A nanobody against a McjB C-terminal domain protein

The surface covered by this nanobody centred on an exposed, largely hydrophobic loop running into a short strand, flanked by helices bearing charged side chains. It belonged to a microcin J25-processing protein McjB C-terminal domain-containing protein from Gammaproteobacteria.

Target sequence: MINLHEEAAWVRSKIESVVDKGWFYFGSDFPINACKHASMLFCYHLAQKGYSKPIYLVFGISKKRGGEVGHWWVESEGILVDITADQFNLIEDSELSYKIKTRRLYLPVYCVPTLNAPHHKVFELVPKELWAWNEDDVSEIYLDELSIFYSRLL

Starting nanobody: EVQLVESGGGLVQPGRSLTLSCAASGFTFNYYIMGWYRQAPGKQRELVAAILRSITEYADSVKGRFTISRDNAKNSIYLQMNSLRPEDTALYYCAITTSGGGDIGSEDAVDYWGQGTQVTVSS

This is the structural model for those sequences.
């Protein structure tokens, strides 16, 4: 049985251990602006571990004056997994929506039933449907880079 | 079972210092918010200070006088309380919030409470 929480914590910890190397898309500013790449890495990790349930990449936006803030995370089996939400503790207020700012502090790792996470109060899904993650939909170049990075975490 | 054990409370004169300690046990990961709340007689518990990794938050009434810190190896937090005033008199609780993304100033955000340690500031 694969424990999603343990796997999310593992992936987050491994990224942190190599941020000084600047590999892939994870540098010393991690977790800032890393949400999509971290979500993709987590999906890849689950596939490598033999996780058999559908895995969904989820994108949401939170509106602000003059724009919007986007965020990516993962959902599977009614569980929300997010390993970069704490970026919102670090990003300047002027770059955030009111809904994001007023719900600080955010945890570095979420692995909870979807309705128990703050995401549904902060973000609207775009599109409003979950996107099943599939390696065949990932560009060959990106997947190669991802797999090389992943091999360095092992 | 999550357990929080506070210590370090006592009776002190105004202007003096105390350090509170809280040791946490009974959980398996370190990505959570720990904090100190206090409750004066007849009042709700109010946030004093919170810490998440290196990020801290303080109530306005204690900024500059109180400092929260964390020792990850001992799974413990501390509250250094300087320049104590009679209005700091309260039962001080260690707290853990595991859900995040909510109003940590409200006691409703807290998932686990300690038993409390009394701090009394009186001349």
């Amino acid at each position: 049985m694969i424990n999603l929480h343990e796997e999310a914590a593992w992936v987050r910890s491994k990224i942190e251990s190599v941020v000084d190397k600047g590999w892939f898309y994870f540098g010393s500013d991690f977790p800032i602006n890393a949400c999509k790449h971290a979500s993709m890495l987590f999906c890849y990790h689950l596939a490598q571990k033999g996780y058999s349930k559908p895995i969904y990449l989820v994108f949401g936006i939170s509106k602000k004056r003059g724009g919007e803030v986007g965020h990516w995370w993962v959902e599977s089996e009614g569980i929300l997994v997010d390993i970069t939400a704490d970026q919102f503790n670090l990003i300047e207020d002027s770059e955030l929506s009111y809904k994001i700012k007023t719900r600080r502090l955010y945890l570095p790792v979420y692995c909870v039933p979807t309705l128990n996470a703050p995401h549904h109060k902060v973000f609207e899904l775009v599109p409003k449907e979950l996107w099943a993650w599939n390696e065949d939909d990932v560009s060959e170049i990106y997947l190669d880079e991802l797999s090389i990075f992943y091999s360095r975490l092992l | 079972e999550v357990q929080l054990v506070e210590s370090g409370g006592g009776l002190v004169q105004p202007g003096r210092s105390l350090t509170l300690s809280c040791a946490a046990s009974g959980f398996t990961f370190n990505y959570y918010i720990m904090g100190w709340y206090r409750q004066a007689p007849g009042k709700q518990r109010e946030l004093v200070a919170a810490i998440l990794r290196s990020i801290t938050e303080y109530a306005d009434s204690v900024k500059g006088r109180f400092t929260i810190s964390r020792d990850n190896a001992k799974n413990s937090i501390y509250l250094q309380m300087n320049s104590l005033r009679p209005e700091d008199t309260a039962l001080y609780y260690c707290a853990i919030t595991t859900s995040g993304g909510g109003d940590i100033g409200s006691e409703d955000a807290v998932d686990y409470w300690g038993q409390g340690t009394q701090v009394t500031v009186s001349s």

Nothing was measured in a laboratory: every structure and outcome here was a computed prediction. Numbering runs sequentially along each chain, with no antibody scheme, and residues belong to the nanobody unless marked as the target's.

In the starting model, CDR1 and CDR2 made the main contacts. Tyr31, Ile33, Leu52 and Glu57 lay along the target loop from Leu105 to Val109, while Ile55 and Arg53 reached the neighbouring helices.

1. The first candidate, p.Leu52Asn, replaced a CDR2 leucine that rested against target Pro108. It was expected to hurt badly, and the starting design was retained. The variant could not be placed on the target with confidence. Asparagine is close to leucine in size, but its polar amide probably made a poor partner for the proline ring.

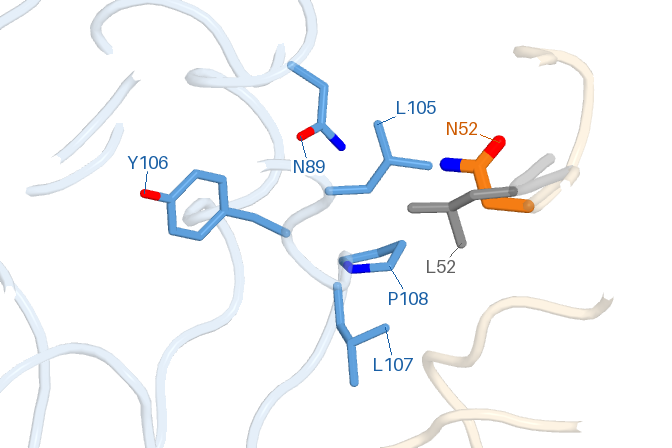
The p.Leu52Asn variant overlaid on the earlier pose near target Leu107 and Pro108, with the old side chain gray, the new one orange and target residues blue. Only one of the repeated predictions is pictured each time, with dashes for its possible hydrogen bonds; only those that persist from model to model count as bonds in the text.

2. In p.Glu57Met, the residue changed was a CDR2 glutamate lying against target Leu105. This mutation was expected to help, and the candidate became the best design so far. Met57 met the same leucine, so the likely gain was in chemistry: a flexible, nonpolar side chain could cover it without the cost of drawing a charge out of water.

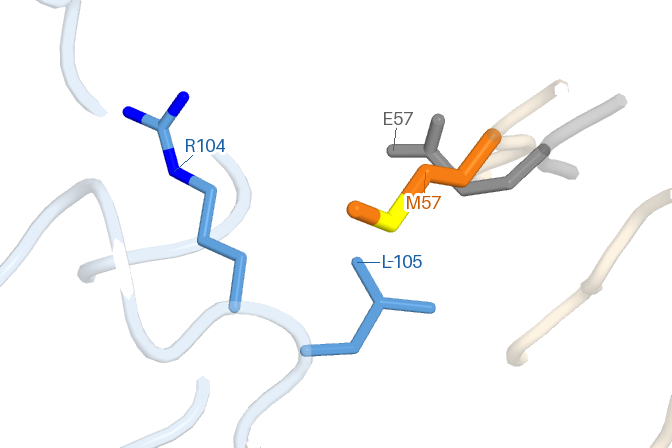
The p.Glu57Met mutation beside target Arg104 and Leu105.

3. With Met57 in place, p.Ile33Gln altered a CDR1 isoleucine that spanned target Leu105 and Leu107. The swap was expected to hurt severely and was dropped. No reliable pose emerged, which suggested that the two leucines needed a hydrophobic partner and offered an amide little in return.

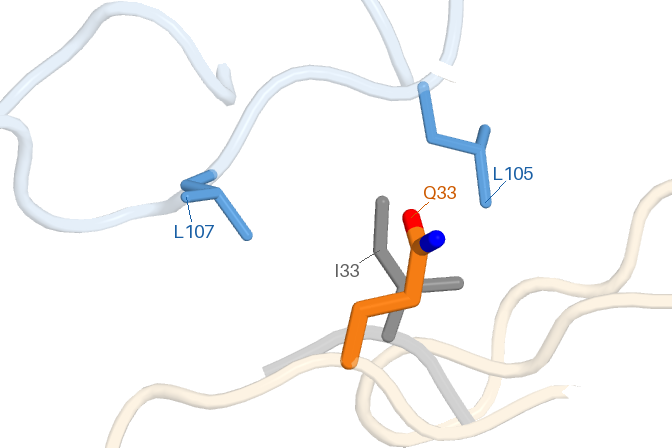
Position 33 in p.Ile33Gln, with target Leu105 and Leu107.

4. Thr97 in CDR3, which only grazed target Leu107, was the site of p.Thr97Ile. Little difference was expected, and the mutation was not kept. Ile97 had no steady contact of its own. Elsewhere, Tyr32 settled against target Leu107 and Ser99 gained a backbone hydrogen bond with target Tyr110, while Ile104 left target Leu105. These changes may have cancelled out.

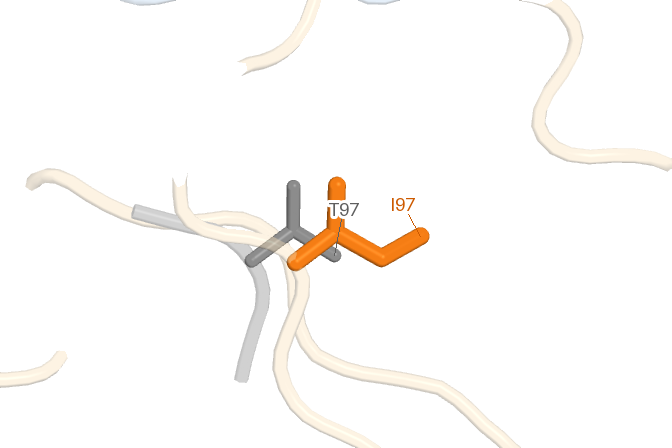
The p.Thr97Ile site, with no target residue near enough to draw.

5. The pair p.Asn30Asp + p.Thr97Val changed a CDR1 asparagine with no stable target contact and the same threonine at the edge of target Leu107. It was expected neither to help nor to hurt, so the best design so far stood. Asp30 brushed target Pro108, Val97 held no steady contact, and Ile104 again lost target Leu105. Both new side chains seemed too peripheral here to matter.

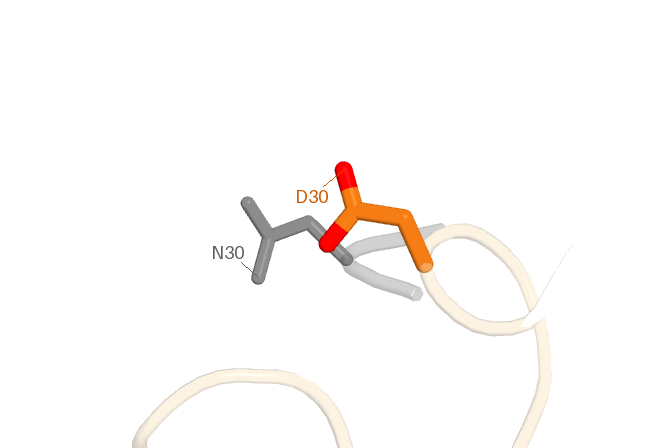
The p.Asn30Asp site, with no target residue within drawing distance.

6. Next, p.Gly102Tyr put a large ring on a CDR3 glycine that skimmed target Arg103 and Arg104. Predicted binding stayed about level, and the glycine was retained. Tyr102 made a backbone-to-backbone hydrogen bond with target Arg103 and bonded to the backbone of target Asn116, and Gly100 gained a backbone bond with target Tyr110. However, Tyr31 lost target Ala9 and Ile55 lost target Asn89. Surface hydrogen bonds largely replace bonds to water, which may explain the poor return.

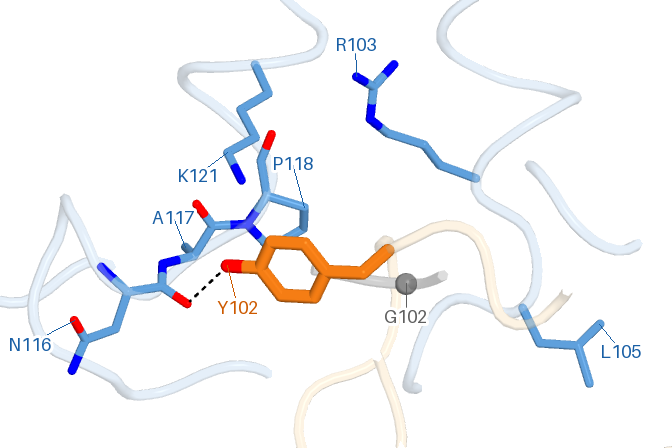
The p.Gly102Tyr mutation among target Arg103, Asn116, Pro118 and Lys121.

7. Candidate p.Ile55His + p.Gly102Ile changed that glycine along with the CDR2 isoleucine that leaned on target Asn89 and Leu90. Together they were expected to hurt, and both were set aside. Each new residue kept its predecessor's neighbours. Leu52 gained target Leu107 and Gly100 a backbone bond with target Tyr110, but Ile104 lost target Leu105. The more polar histidine may have suited target Leu90 less well, although its effect was not isolated.

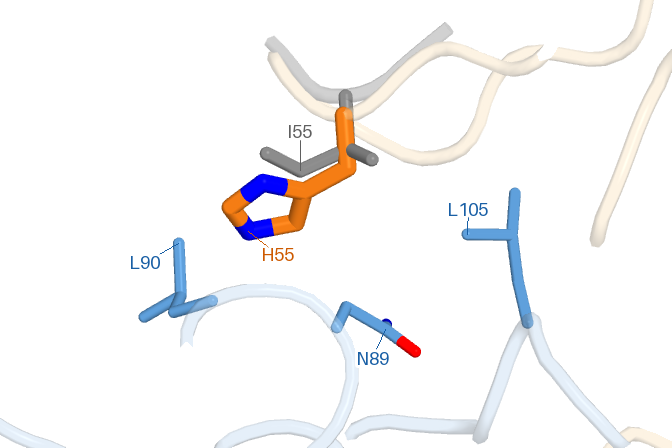
The p.Ile55His mutation facing target Asn89, Leu90 and Leu105.

8. In p.Ile33Met + p.Arg53Asn, the isoleucine on target Leu105 and Leu107 was replaced together with a CDR2 arginine, which formed a salt bridge to target Glu16 while sitting near the like charge of target Arg12. The combination was expected to hurt and was not carried forward. Met33 reached only target Leu105, and Asn53 had no steady partner. Tyr31 picked up target Ser13 and Ile55 target Leu105, but this, even with the repulsion removed, apparently did not repay the lost bridge and packing.

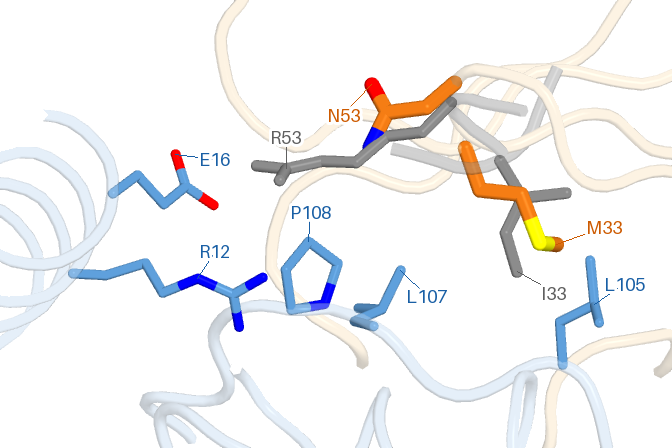
The pair p.Ile33Met + p.Arg53Asn with target Arg12, Glu16, Leu105 and Leu107.

9. Then p.Tyr32Met + p.Leu52Asn altered a CDR1 tyrosine in light contact with target Leu107 and the leucine on target Pro108. It was expected to hurt greatly and was discarded. The complex had no trustworthy pose. Asn52 had done as much alone, so little could be learned about Met32.

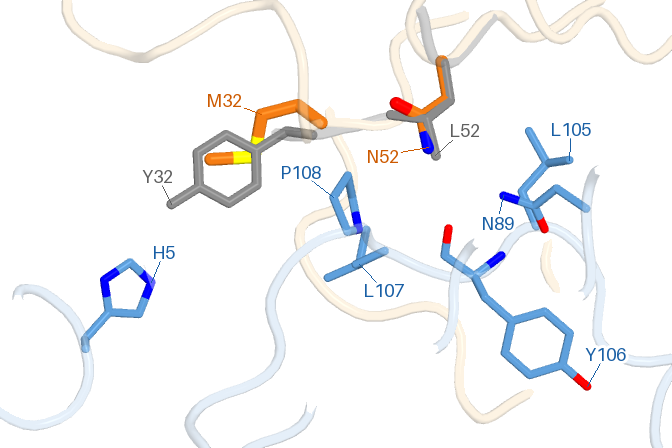
The p.Tyr32Met + p.Leu52Asn variant overlaid on the earlier pose, near target His5, Leu107 and Pro108.

10. With p.Asp103Ser, CDR3 gave up an aspartate that only just reached target Arg103. The effect was expected to be neutral, and the aspartate stayed. Ser103 grazed target Thr102, while Ile55 lost target Asn89 and Ile104 lost target Leu105. In this design the charge seemed to contribute little.

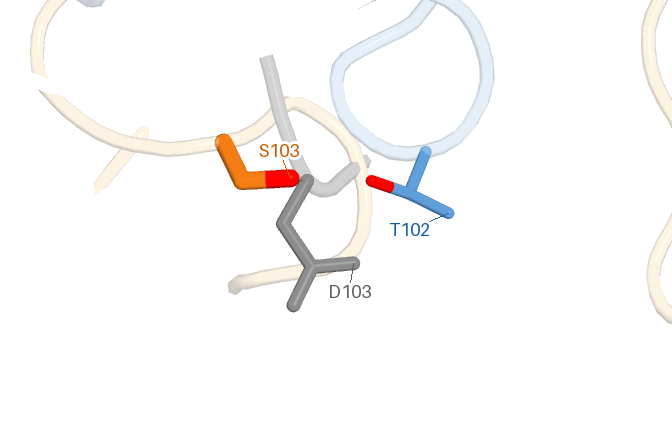
The p.Asp103Ser mutation next to target Thr102.

11. Two CDR3 residues changed in p.Thr97Val + p.Gly100Ser: the threonine bordering target Leu107 and a glycine that lightly touched target Tyr110 and Pro118. This candidate was expected to help greatly and became the best design so far. The new residues' own contacts hardly explained it, since Val97 only brushed target Leu107, and Ser100 target Cys111 and Val112. Their neighbours, however, were well seated. Ser99 lay on target Val109 and paired its backbone with target Cys111, and Asp103 now formed salt bridges with target Arg103 and Lys121. Replacing a flexible glycine may have steadied the loop. Val97 had brought no gain alongside Asp30, but Ser100 was never tried alone, so the credit stayed with the pair.

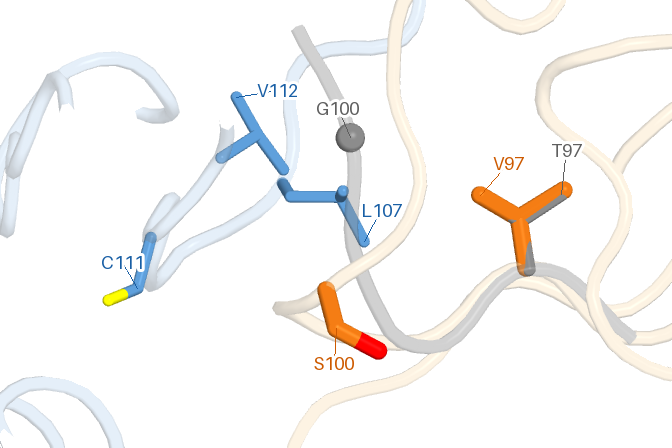
The pair p.Thr97Val + p.Gly100Ser near target Leu107, Cys111 and Val112, with the old binder overlaid on the new pose.

12. On that background, p.Tyr31Gln + p.Thr98Val changed a tyrosine nestled among target Ala9, Arg12, Glu16, Pro108 and Val109, with a hydrogen bond to that glutamate, and a CDR3 threonine that skimmed target Leu107. The two were expected to hurt severely and were not kept. Gln31 and Val98 each merely grazed target Leu107. Losing the ring that bridged helix and loop was a plausible cause, though Val98 could have contributed.

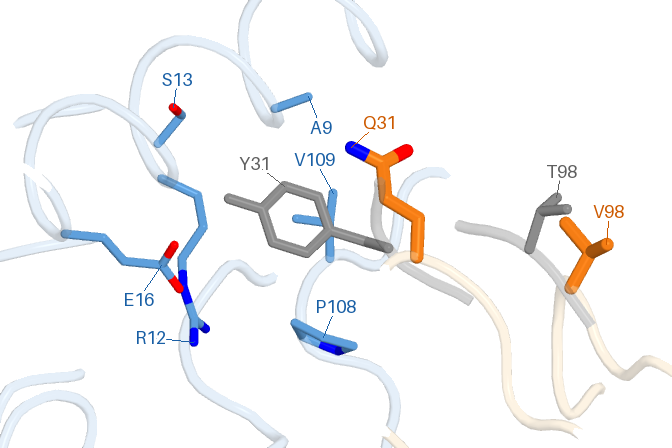
The pair p.Tyr31Gln + p.Thr98Val with target Ala9, Arg12, Glu16, Pro108 and Val109.

13. The single mutation p.Thr98Ile replaced that same threonine beside target Leu107. It was expected to hurt, and threonine remained. Ile98 made only glancing contact with target Leu107 and Val109, which left the result unexplained. Perhaps the smaller, hydroxyl-bearing side chain supported the shape of CDR3.

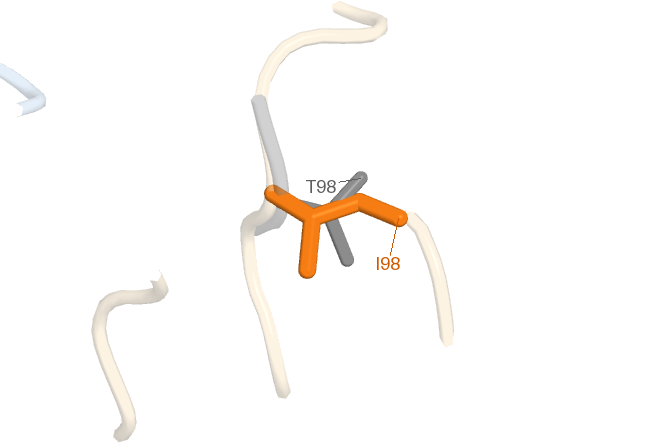
The p.Thr98Ile site, with no target residue close enough to show.

14. In p.Ser99Ile + p.Ile104Glu, the serine engaging target Val109 and Cys111 changed together with the CDR3 isoleucine covering target Leu105. Predicted binding suffered heavily, and the candidate was dropped. The pose shifted: Ile99 only brushed target Asn116, Glu104 hydrogen-bonded to the backbone of target Leu105, and Tyr31 lost its packing on target Glu16. Ser100, Gly101 and Gly102 gained hydrogen bonds to target Tyr110, Leu105 and Arg103, respectively, but these apparently could not replace the original fit.

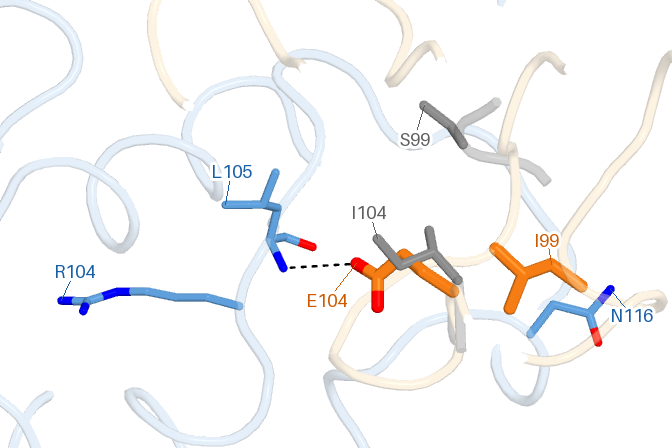
The pair p.Ser99Ile + p.Ile104Glu near target Arg104, Leu105 and Asn116, with the old binder overlaid on the new pose.

15. Candidate p.Tyr31Met changed only the tyrosine lodged between the target's helix and loop. This was expected to hurt, so tyrosine was retained. Met31 kept just target Val109, and Asp103 lost its salt bridge to target Arg103. Hydrophobicity alone seemed insufficient, as methionine had neither the ring's breadth nor a hydroxyl for target Glu16.

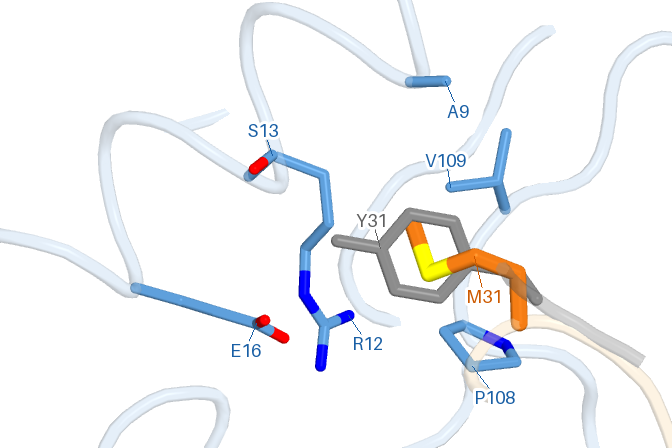
The p.Tyr31Met mutation among target Ala9, Arg12, Glu16, Pro108 and Val109.

16. The mutations p.Ile55Leu + p.Ile104Val reshaped the isoleucines resting on target Leu90 and Leu105, respectively. They were expected to hurt and went no further. Leu55 contacted target Asn89 and Leu90, but Val104 scarcely reached target Arg104 and Leu105, and Tyr31 no longer packed against target Glu16. Valine may simply have been too short, although the two effects were not separated.

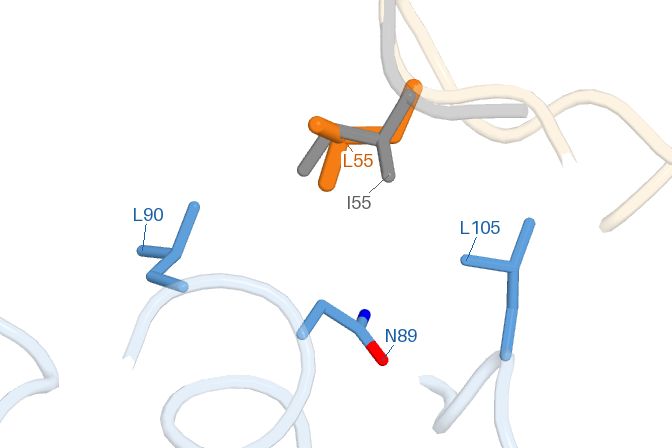
The p.Ile55Leu mutation beside target Asn89, Leu90 and Leu105.

17. With p.Ala50Glu + p.Ser99Met, longer side chains replaced a CDR2 alanine at the fringe of target Leu105 and the serine on target Val109 and Cys111. The pair was expected to hurt badly and was rejected. No dependable pose was found. A charge near the leucine or crowding at the strand could have been responsible.

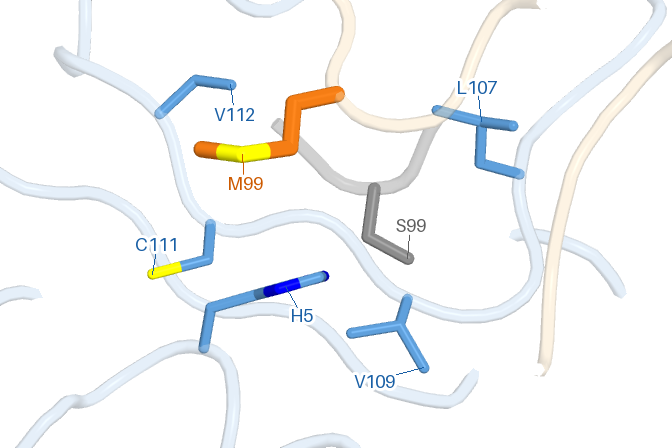
The p.Ser99Met mutation with target His5, Val109, Cys111 and Val112.

18. Candidate p.Tyr32Phe + p.Gly101His changed a tyrosine and a CDR3 glycine in faint contact with target Leu107 and Val112, respectively. It was expected to hurt considerably, leaving the best design so far unchanged. Phe32 still grazed target Leu107, His101 brushed target Asn116, and Tyr31 lost its packing on target Glu16. Such modest changes did not account for so large a loss, though the hydroxyl or the glycine may have mattered for loop shape.

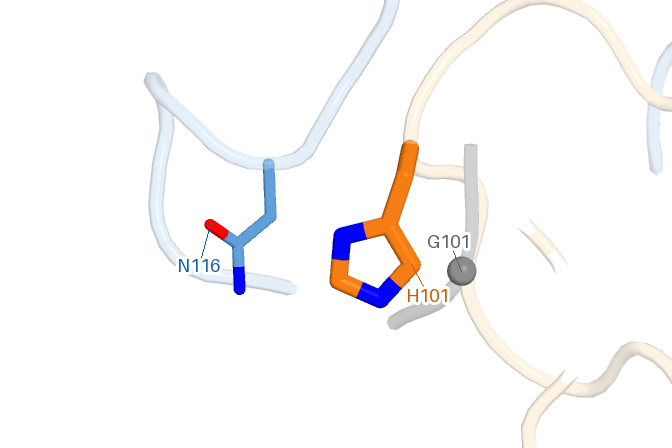
The p.Gly101His mutation near target Asn116, with the old binder overlaid on the new pose.

The best design overall was candidate 11, carrying p.Glu57Met + p.Thr97Val + p.Gly100Ser. It was predicted to bind far better than the starting nanobody, with an interface modelled at moderate confidence.

Final nanobody: EVQLVESGGGLVQPGRSLTLSCAASGFTFNYYIMGWYRQAPGKQRELVAAILRSITMYADSVKGRFTISRDNAKNSIYLQMNSLRPEDTALYYCAIVTSSGGDIGSEDAVDYWGQGTQVTVSS

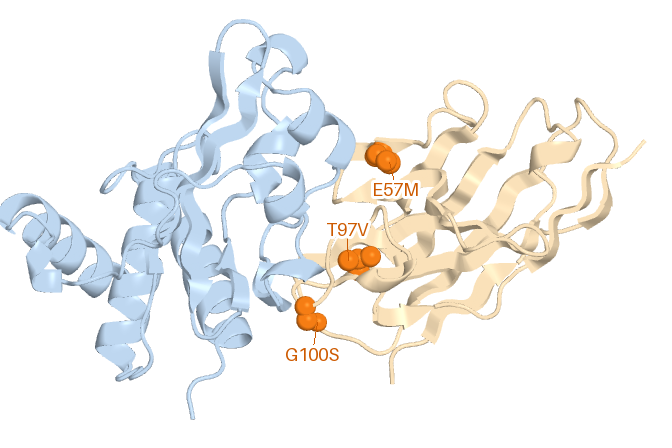
The final complex, with the target pale blue, the nanobody pale orange and side chains that differ from the start as orange spheres.

For this target, the predictions favoured nonpolar cover for the exposed loop: Ile33, Met57 and Ile104 around target Leu105, Ile33 also on target Leu107, and Leu52 on target Pro108, with Ile55 on nearby target Leu90. They favoured a tyrosine at position 31 to span helix and loop and hydrogen-bond to target Glu16. Charges fitted where they had partners, with Arg53 opposite target Glu16 and Asp103 opposite target Arg103 and Lys121. In CDR3, the preferred arrangement combined Val97 and Ser100 with a small Ser99 whose backbone paired with target Cys111.

The clearest things to avoid were polar amides at positions 33 and 52, loss of the ring at 31 and isoleucine at 98. Bulk at 99 or 101 and a shorter or charged residue at 104 also looked unfavourable, though only in paired mutations. Extra hydrogen bonds brought no predicted gain when existing packing was lost along the way.